The target is Immunity protein 50 from Sphingomonadales, or possibly one domain of it.

Target sequence: MSGEKHPKLENVDLDTSYVLGVIYDDVSLTLEMDFHLLEGHPRFEHTDAEEGCYRKGFIRFSDMEDLRLKKTRAADSADLDLSVIESATLDGEYFHMLGGWGEIELTASSIRIAID

Starting minibinder sequence: SIDEARKELVEKVVNASEEEVPDLVRDFVEKMFAEGEADKDLSHRLLLYFDVEEKYLEKYGDPEKARKAALLAFKLFSKYAQEELAKMRAQ

Structure prediction before any mutation:
């Protein structure tokens, strides 16, 4: 059944979060993240920062099917800001993210989210 | 430049057997770190993925094999970059 929000992402705005790293090993893809926390999140702390409250953590996808990385922008240099997320959706087992370099798409039956 | 070395790596990987690819990727990653571009790990890795997929498809005409070849290179790059980071921290 699609449309259920992952419990760990309640009061997290992925679209304004940042990707700090991508690790891919034999069995998993891990996105190292700077999560944008919204008021109501257990880890939320009021901050003077204009952008709001951010906490580091990760999303780990395991038992993936159909992992695809797609180039959606012309890029010929390693100088692009790859941390920027334009949109990100986790819908059940399906994950899609569009960023400054392109697009990541996958289905994973095991998804672990940790927020520091 | 490391950008030029990465483009050379793409050609080598597309023409290599699967068993040769690990050493090719490792050599590039070591060079990238030695020349001070460790902070561009993800950028170089993504560009490698895209270029390998494109060149493999151009040469062999099989989209799924091209994607698999690109993913293998991406995975190996990730592995060797983490190994280089560990060496730097152990020093």
């Amino acid at each position: 059944m699609s449309g259920e929000k992952h419990p760990k992402l309640e009061n997290v705005d992925l679209d304004t979060s940042y990707v700090l790293g991508v690790i891919y090993d034999d069995v998993s893809l891990t996105l190292e993240m700077d999560f944008h926390l919204l008021e109501g999140h257990p880890r939320f702390e009021h901050t003077d920062a204009e952008e709001g409250c951010y906490r580091k953590g990760f999303i780990r996808f395991s038992d993936m099917e159909d992992l695809r990385l797609k180039k959606t922008r012309a890029a010929d240099s390693a100088d692009l800001d790859l941390s920027v997320i334009e949109s990100a959706t986790l819908d059940g087992e399906y994950f899609h993210m569009l960023g400054g370099w392109g697009e990541i798409e996958l289905t994973a039956s095991s998804i672990r989210i940790a927020i520091d | 430049s490391i950008d030029e070395a990465r483009k050379e790596l793409v050609e080598k990987v597309v023409n290599a057997s699967e068993e040769e690819v690990p050493d090719l990727v490792r050599d590039f990653v070591e060079k990238m770190f030695a020349e001070g571009e460790a902070d561009k790990d993800l950028s170089h890795r993504l560009l490698l993925y895209f270029d390998v997929e494109e060149k493999y498809l151009e040469k062999y005409g099989d989209p799924e094999k091209a994607r698999k070849a690109a993913l293998l290179a991406f995975k190996l790059f990730s592995k060797y970059a983490q190994e280089e980071l560990a060496k730097m921290r152990a020093q």

All structures and binding outcomes here are computed predictions, not measurements.

## Candidate 1

Q: Could changing the binder by Arg45Ala/Phe50Tyr/Phe74Gln weaken its interaction with the target?

A: Yes, it is predicted to weaken it. The first two changes sit in helix 3 and the last in helix 4. Neither this candidate nor the starting design can be placed reliably on the target, so contacts offer no explanation. The starting design remains the baseline, the best design so far.

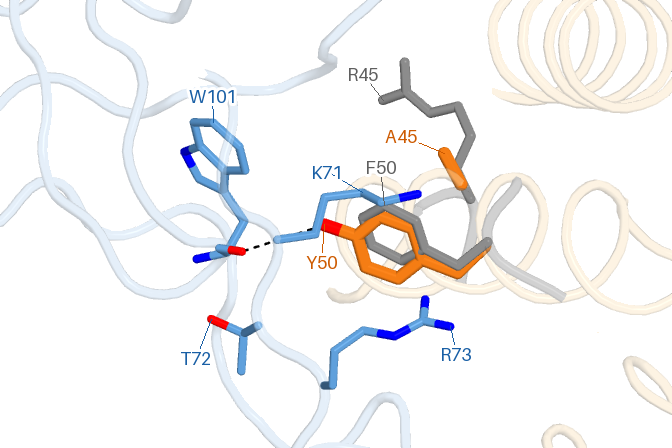
Phe50Tyr and Arg45Ala (old side chains gray and overlaid on the new pose, new ones orange) near target Lys71, Thr72, Arg73 and Trp101 (blue). In every panel, a dashed line is a polar contact in that particular model; some don't hold up in repeat predictions, and the text doesn't count them.

## Candidate 2

Q: Would Glu37Gly/Ser43Glu/Arg67Glu make the binder better?

A: Probably not; the prediction looks worse. With changes in a loop, helix 3 and helix 4 respectively, the binder still has no dependable pose to interpret. None is kept.

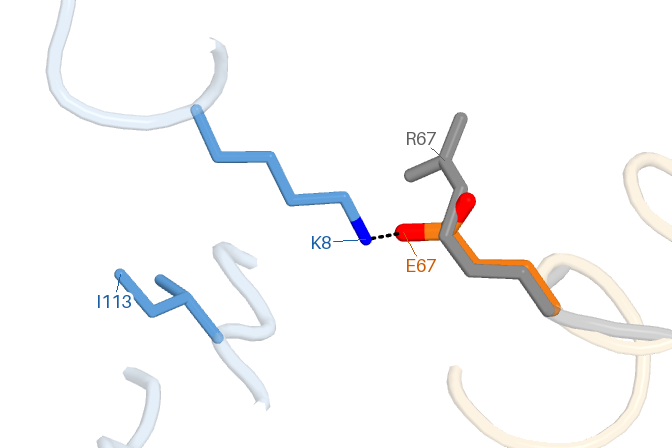
Arg67Glu near target Lys8 and Ile113, with the old binder overlaid on the new pose.

## Candidate 3

Q: Consider Ser43Glu/Phe74Leu. Does it raise, lower, or preserve binding to the target?

A: It raises predicted binding greatly. A defined interface appears, with Glu43 in helix 3 resting against target Leu82 and Leu74 in helix 4 against target Tyr24. Leucine may fit beside that ring more easily than the larger phenylalanine, though neither change can be credited alone. This becomes the baseline.

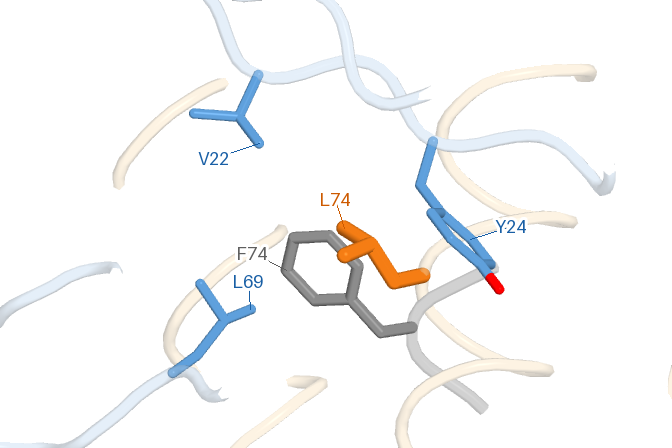
Phe74Leu beside target Val22, Tyr24 and Leu69.

## Candidate 4

Q: Does Arg45Thr/Leu46Ile/Leu85Lys confer improved recognition of the target?

A: Yes, predicted recognition improves greatly. In helix 3, Arg45 packs against target Val22 and hydrogen-bonds to its backbone, whereas Thr45 only grazes it. Binder Leu42 also leaves that valine. Ile46 keeps leucine's contact with target Trp101, and position 85 in helix 4 has no stable partner before or after.

Elsewhere, binder Glu54 gains a salt bridge to target Lys71. Helix 3 may be settling into a better position, but the contacts only partly explain so large a gain. All three changes join the baseline.

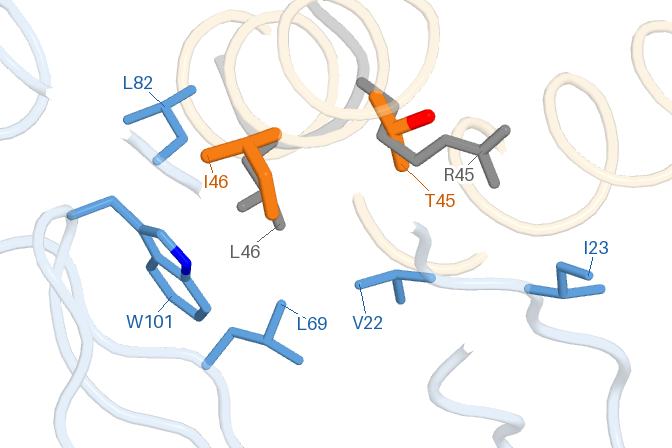
Leu46Ile and Arg45Thr near target Val22, Leu82 and Trp101.

## Candidate 5

Q: Could Glu43Lys/Arg67Glu/Leu74Tyr weaken the interaction with the target?

A: Yes, it is expected to weaken it severely. In the baseline, these positions touch target Leu82, Leu67 and Arg68, and Tyr24; now the binder has no reliable placement. Reversing the charge at 43 or crowding position 74 with a ring could be responsible, but the three effects cannot be separated.

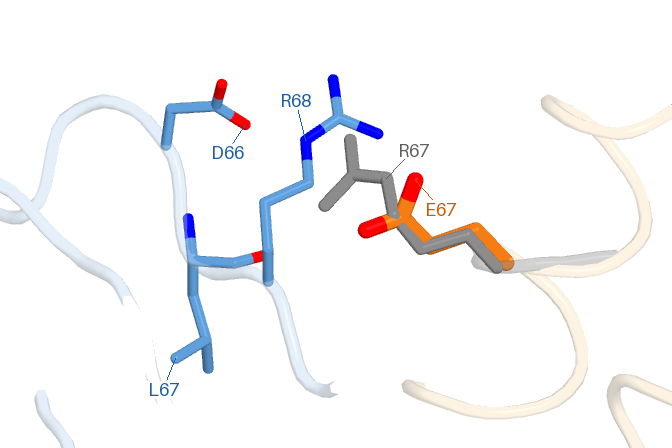
Arg67Glu, overlaid on the baseline pose, near target Asp66, Leu67 and Arg68.

## Candidate 6

Q: Would Asp41Leu/Ser78Trp make the binder better?

A: Probably not; it looks far worse in the model. Ser78 in helix 4 sits against target Ile23 and hydrogen-bonds to the backbone of target Tyr24. Tryptophan keeps the packing but loses the bond, suggesting that a small hydroxyl suits this strand. Binder Gln82 also loses target Ile23, and position 41 loses a faint touch on target Leu20.

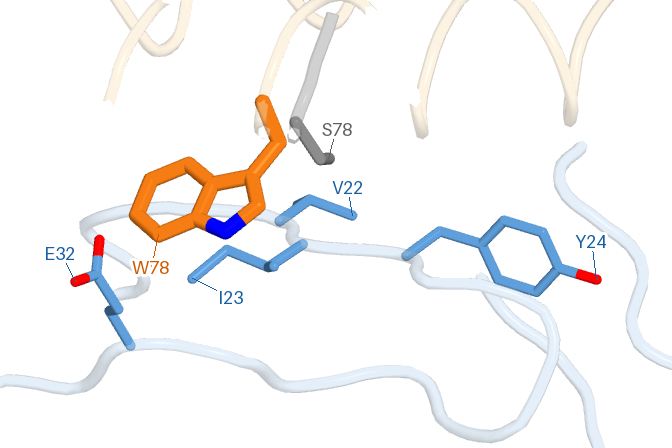
Ser78Trp beside target Val22, Ile23, Tyr24 and Glu32.

## Candidate 7

Q: Consider Arg67Met/Leu74Pro. Does it raise, lower, or preserve binding?

A: It lowers predicted binding sharply. No trustworthy pose remains to replace Arg67's contacts with target Leu67 and Arg68, or Leu74's with target Tyr24. Proline cannot donate the backbone hydrogen bond a helix needs, so distortion of helix 4 is a plausible cause.

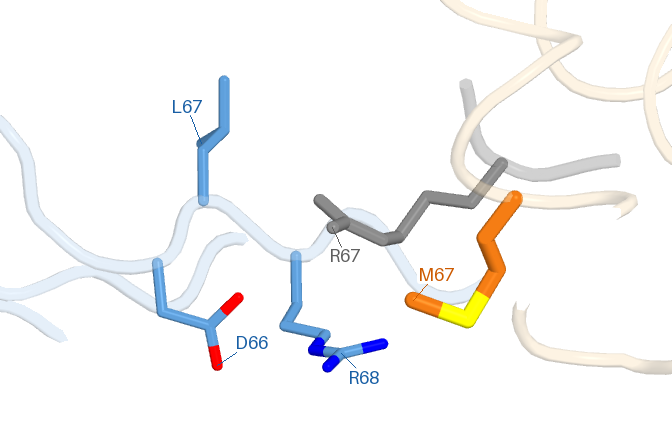
Arg67Met, overlaid on the baseline pose, near target Asp66, Leu67 and Arg68.

## Candidate 8

Q: Does Lys31Arg/Tyr49Val/Lys75Ala confer improved recognition of the target?

A: No, computed recognition becomes much worse. Lys75 in helix 4 lies along target Tyr24, Asp25 and Asp26, forming a salt bridge with the last. Alanine reaches only the tyrosine, so lost length and charge probably matter. Val49 retains Tyr49's contact with target Leu69, position 31 in helix 2 stays out of the interface, and binder Gln82 loses target Ile23.

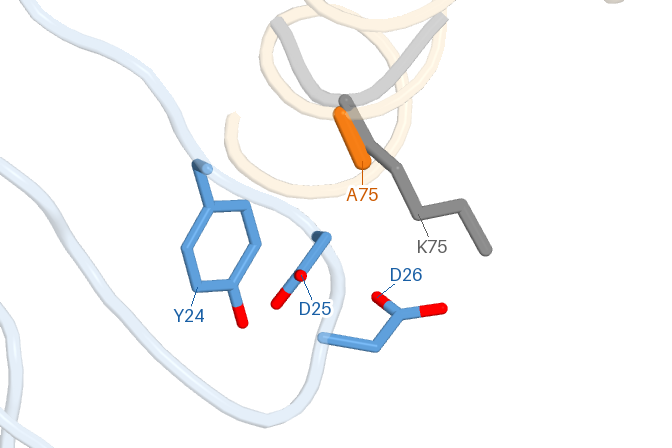
Lys75Ala beside target Tyr24, Asp25 and Asp26.

## Candidate 9

Q: Could Leu42Tyr/Tyr49Arg/Leu71Val weaken the interaction with the target?

A: Yes, the modelled interaction weakens, and the binder docks differently. Leu42 in helix 3 nestles among target Val19, Leu20, Gly21, Leu82 and Ser83, while Tyr42 meets target Ile23 and Glu32. Arg49 trades target Leu69 for contacts including a salt bridge to target Asp116, which Val71 also touches after leaving target Tyr24. The new contacts apparently fail to repay the lost packing.

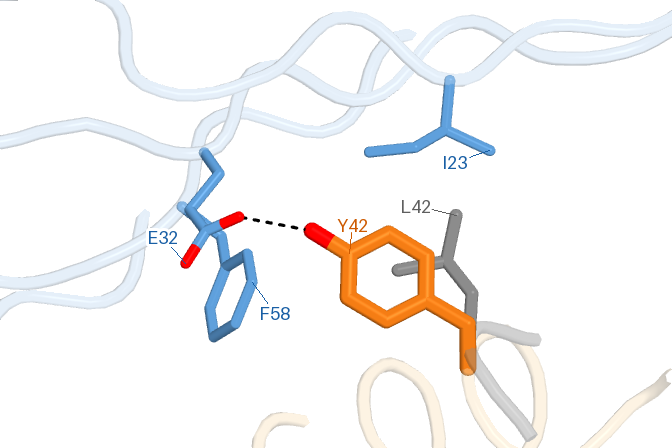
Leu42Tyr near target Ile23, Glu32 and Phe58, with the old binder overlaid on the new pose.

## Candidate 10

Q: Would Asp41Pro/Ile46Lys/Glu53Phe make the binder better?

A: Probably not; the prediction is far worse, and the pose becomes uncertain. All three changes lie in helix 3. Asp41 and Glu53 only brush target Leu20 and Leu69, but Ile46 packs against target Trp101. Burying a charge there may be costly, and the proline could also disturb the helix.

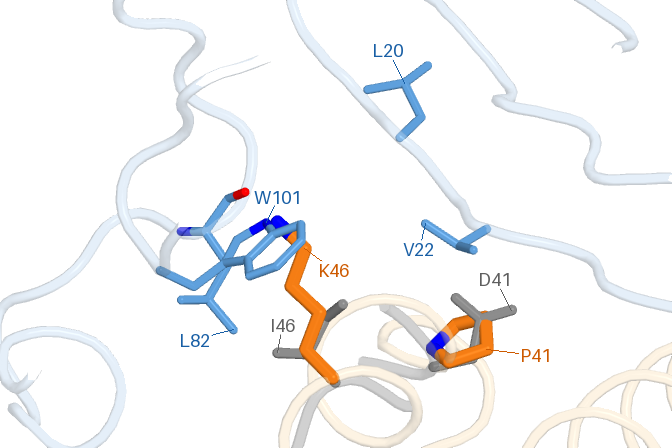
Ile46Lys and Asp41Pro, overlaid on the baseline pose, near target Leu20, Leu82 and Trp101.

## Candidate 11

Q: Consider Glu43Lys/Ile46Leu/Leu71Ser. Does it raise, lower, or preserve binding?

A: It lowers computed binding substantially. Positions 43 and 46 still reach target Leu82 and Trp101, but Ser71 in helix 4 hardly meets target Tyr24, the ring that Leu71 covers. That lost hydrophobic cover may contribute, as may charge: binder Asp41 approaches the likewise negative target Glu32, and binder Glu64 loses its salt bridge to target Arg68.

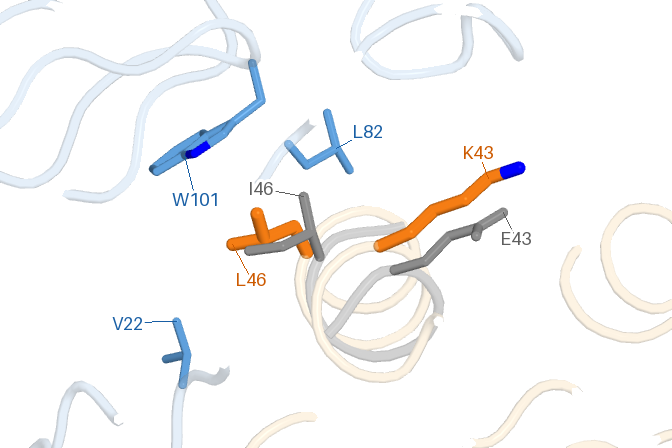
Ile46Leu and Glu43Lys beside target Val22, Leu82 and Trp101.

## Candidate 12

Q: Does Leu42Trp/Leu71Phe/Lys75Tyr confer improved recognition of the target?

A: No, predicted recognition worsens greatly. Trp42 adds a hydrogen bond to the backbone of target Leu20, and Phe71 reaches target Leu67 as well as Tyr24. However, Tyr75 gives up the salt bridge to target Asp26, and binder Glu64 parts from target Arg68. The aromatic contacts seem a poor exchange.

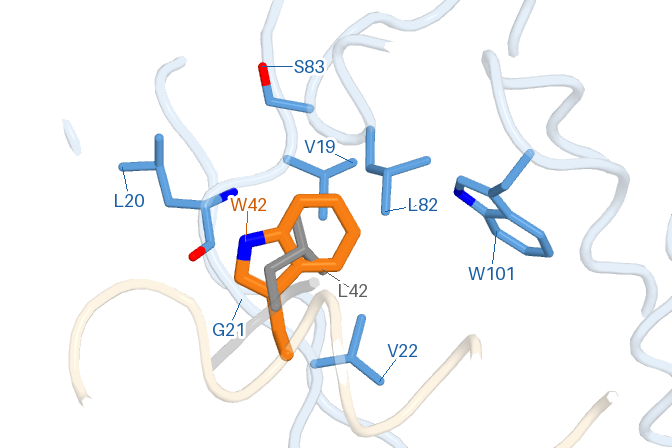
Leu42Trp among target Leu20, Gly21, Val22, Leu82 and Ser83.

## Candidate 13

Q: Could Ile46Trp/Lys75Tyr weaken the interaction with the target?

A: Yes, a large weakening is predicted. Trp46 spreads beyond target Trp101 to Val22, Leu69, Leu82 and Ile104, but touching more need not mean fitting better. Tyr75 again forfeits the salt bridge to target Asp26, and binder Gln82 loses target Ile23. Bulk at 46, the missing charge at 75, or both may be to blame.

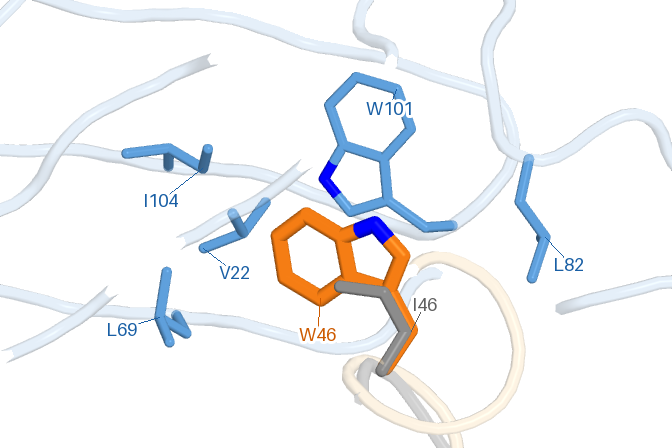
Ile46Trp among target Val22, Leu69, Leu82, Trp101 and Ile104.

## Candidate 14

Q: Would Asp41Ile/His44Gln/Arg67Glu make the binder better?

A: Probably, yes; predicted binding improves. Arg67 hydrogen-bonds to the backbone of target Leu67 but holds its positive charge close to target Arg68. Glu67 merely skims the leucine and removes that likely repulsion. Ile41 and Gln44 make no lasting contact, while binder Ile46 gains target Leu82.

The gain comes even though binder Glu64 and Gln82 lose target Arg68 and Ile23. Charge relief is a reasonable explanation, but Arg67Glu is never tested alone and also appears in unsuccessful candidates 2 and 5. All three changes enter the baseline.

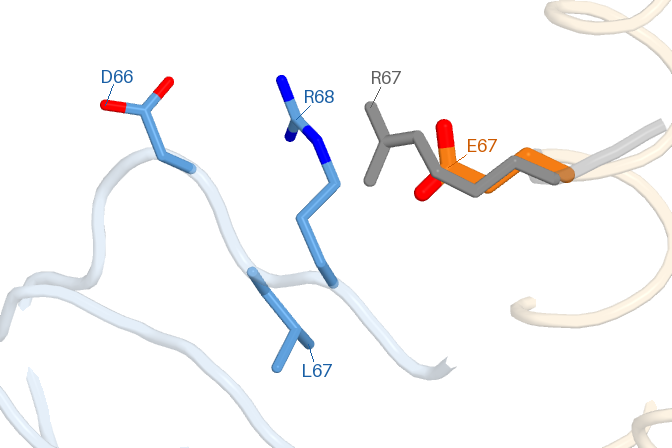
Arg67Glu beside target Asp66, Leu67 and Arg68.

## Candidate 15

Q: Consider Ile46Leu/Ser78Arg. Does it raise, lower, or preserve binding?

A: It lowers expected binding steeply, leaving no credible pose. A long arginine may not fit where Ser78 meets target Ile23 and the backbone of Tyr24. Leucine could also fit target Leu82 and Trp101 less well than Ile46, which branches closer to the helix.

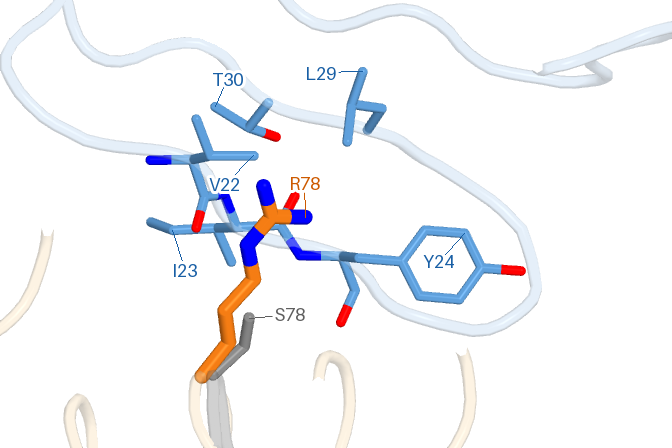
Ser78Arg, overlaid on the baseline pose, near target Ile23, Tyr24, Leu29 and Thr30.

## Candidate 16

Q: Does Leu42Trp/Lys85Arg confer improved recognition of the target?

A: No, modelled recognition worsens. In the current baseline, Lys85 forms a salt bridge with target Glu32, and arginine preserves it. That points tentatively to Trp42, which loses target Ser83 while adding Val22, Trp101 and Leu82, with a hydrogen bond to the last one's backbone. The contacts alone do not explain the decline, though the ring may be too bulky.

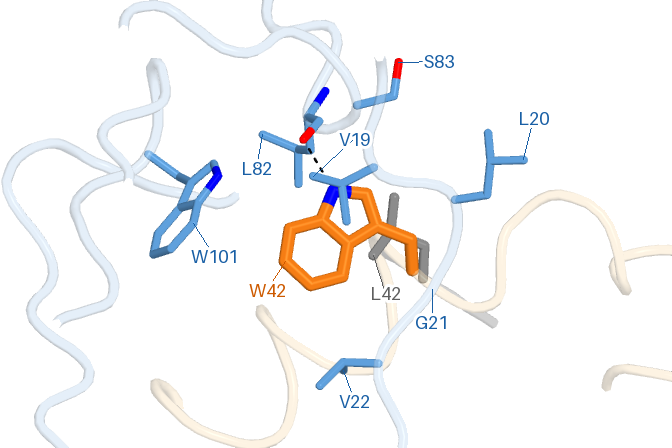
Leu42Trp among target Val19, Val22, Leu82, Ser83 and Trp101.

## Candidate 17

Q: Could Leu42Tyr/Ile46Tyr/Leu71Met weaken the interaction with the target?

A: Yes, it is predicted to weaken it greatly. Both tyrosines gain contact with target Val22, and Met71 adds target Leu67 to Tyr24. Yet position 42 loses target Ser83, and binder Leu47 loses target Ala75. Two rings one helical turn apart may crowd a surface that suits smaller aliphatic side chains.

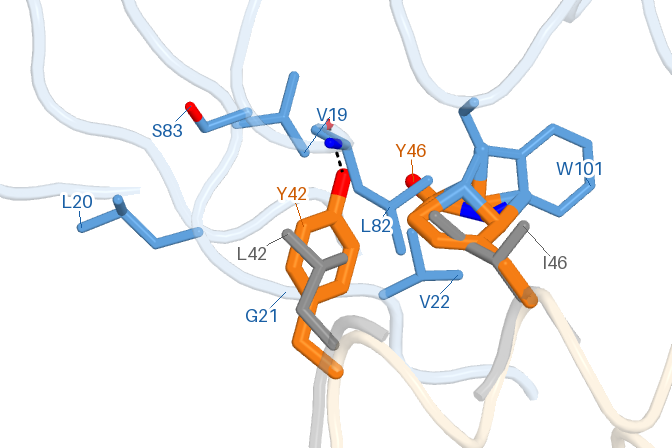
Leu42Tyr and Ile46Tyr among target Gly21, Val22, Leu82, Ser83 and Trp101.

## Candidate 18

Q: Would Ile46Leu/Tyr49Asp/Leu74Ile make the binder better?

A: Probably not; it looks far worse in the prediction, and the binder shifts to another pose. Leu46 leaves target Trp101 for the patch around target Gly21, and Ile74 moves from target Tyr24 to Ile23. Asp49 swaps tyrosine's packing against target Leu69 for a salt bridge with target Lys71. The original hydrophobic contacts may be what holds the helices in register.

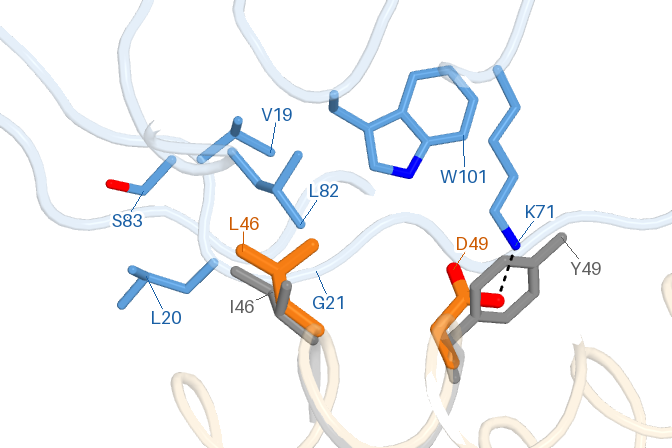
Ile46Leu and Tyr49Asp near target Leu20, Gly21, Lys71 and Leu82, with the old binder overlaid on the new pose.

## What this target wants

The best design is candidate 14, predicted to bind far better than the start, with a confidently modelled interface. It carries Asp41Ile/Ser43Glu/His44Gln/Arg45Thr/Leu46Ile/Arg67Glu/Phe74Leu/Leu85Lys.

Final sequence: SIDEARKELVEKVVNASEEEVPDLVRDFVEKMFAEGEADKILEQTILLYFDVEEKYLEKYGDPEKAEKAALLALKLFSKYAQEEKAKMRAQ

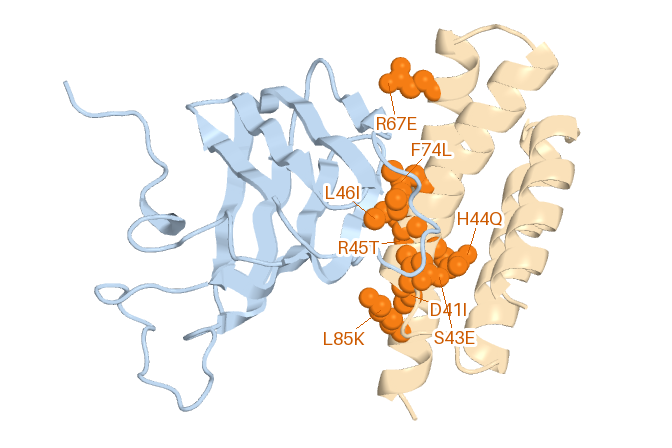
The final complex, with the target pale blue, the binder pale orange and the side chains that differ from the start as orange spheres.

The predictions favor an interface carried by two helices. On helix 3, they favor medium-sized aliphatic side chains: Leu42 against target Val19, Leu20, Gly21 and Ser83, and Ile46 against target Leu82 and Trp101. Binder Glu43 also rests on target Leu82, and Leu47 on target Ala75 and Asp76. The binder's aromatic Tyr49 and Phe50 cover the target strand from Leu69 to Lys71, and its Glu54 pairs with that lysine.

On helix 4, they favor leucines at 71 and 74 against target Tyr24, with a small serine at 78 to hydrogen-bond to that residue's backbone. Lysines at 75 and 85 supply positive partners for target Asp26 and Glu32.

Because every candidate combines changes, the cautions are inferences. The predictions lean against large rings at binder positions 42 and 46, bulk at 78, proline in the contact helices, losing the charge at 75, and positive charge at 43, 46 or 67. Here they reward a close fit with matched charges more than extra contact from bigger side chains.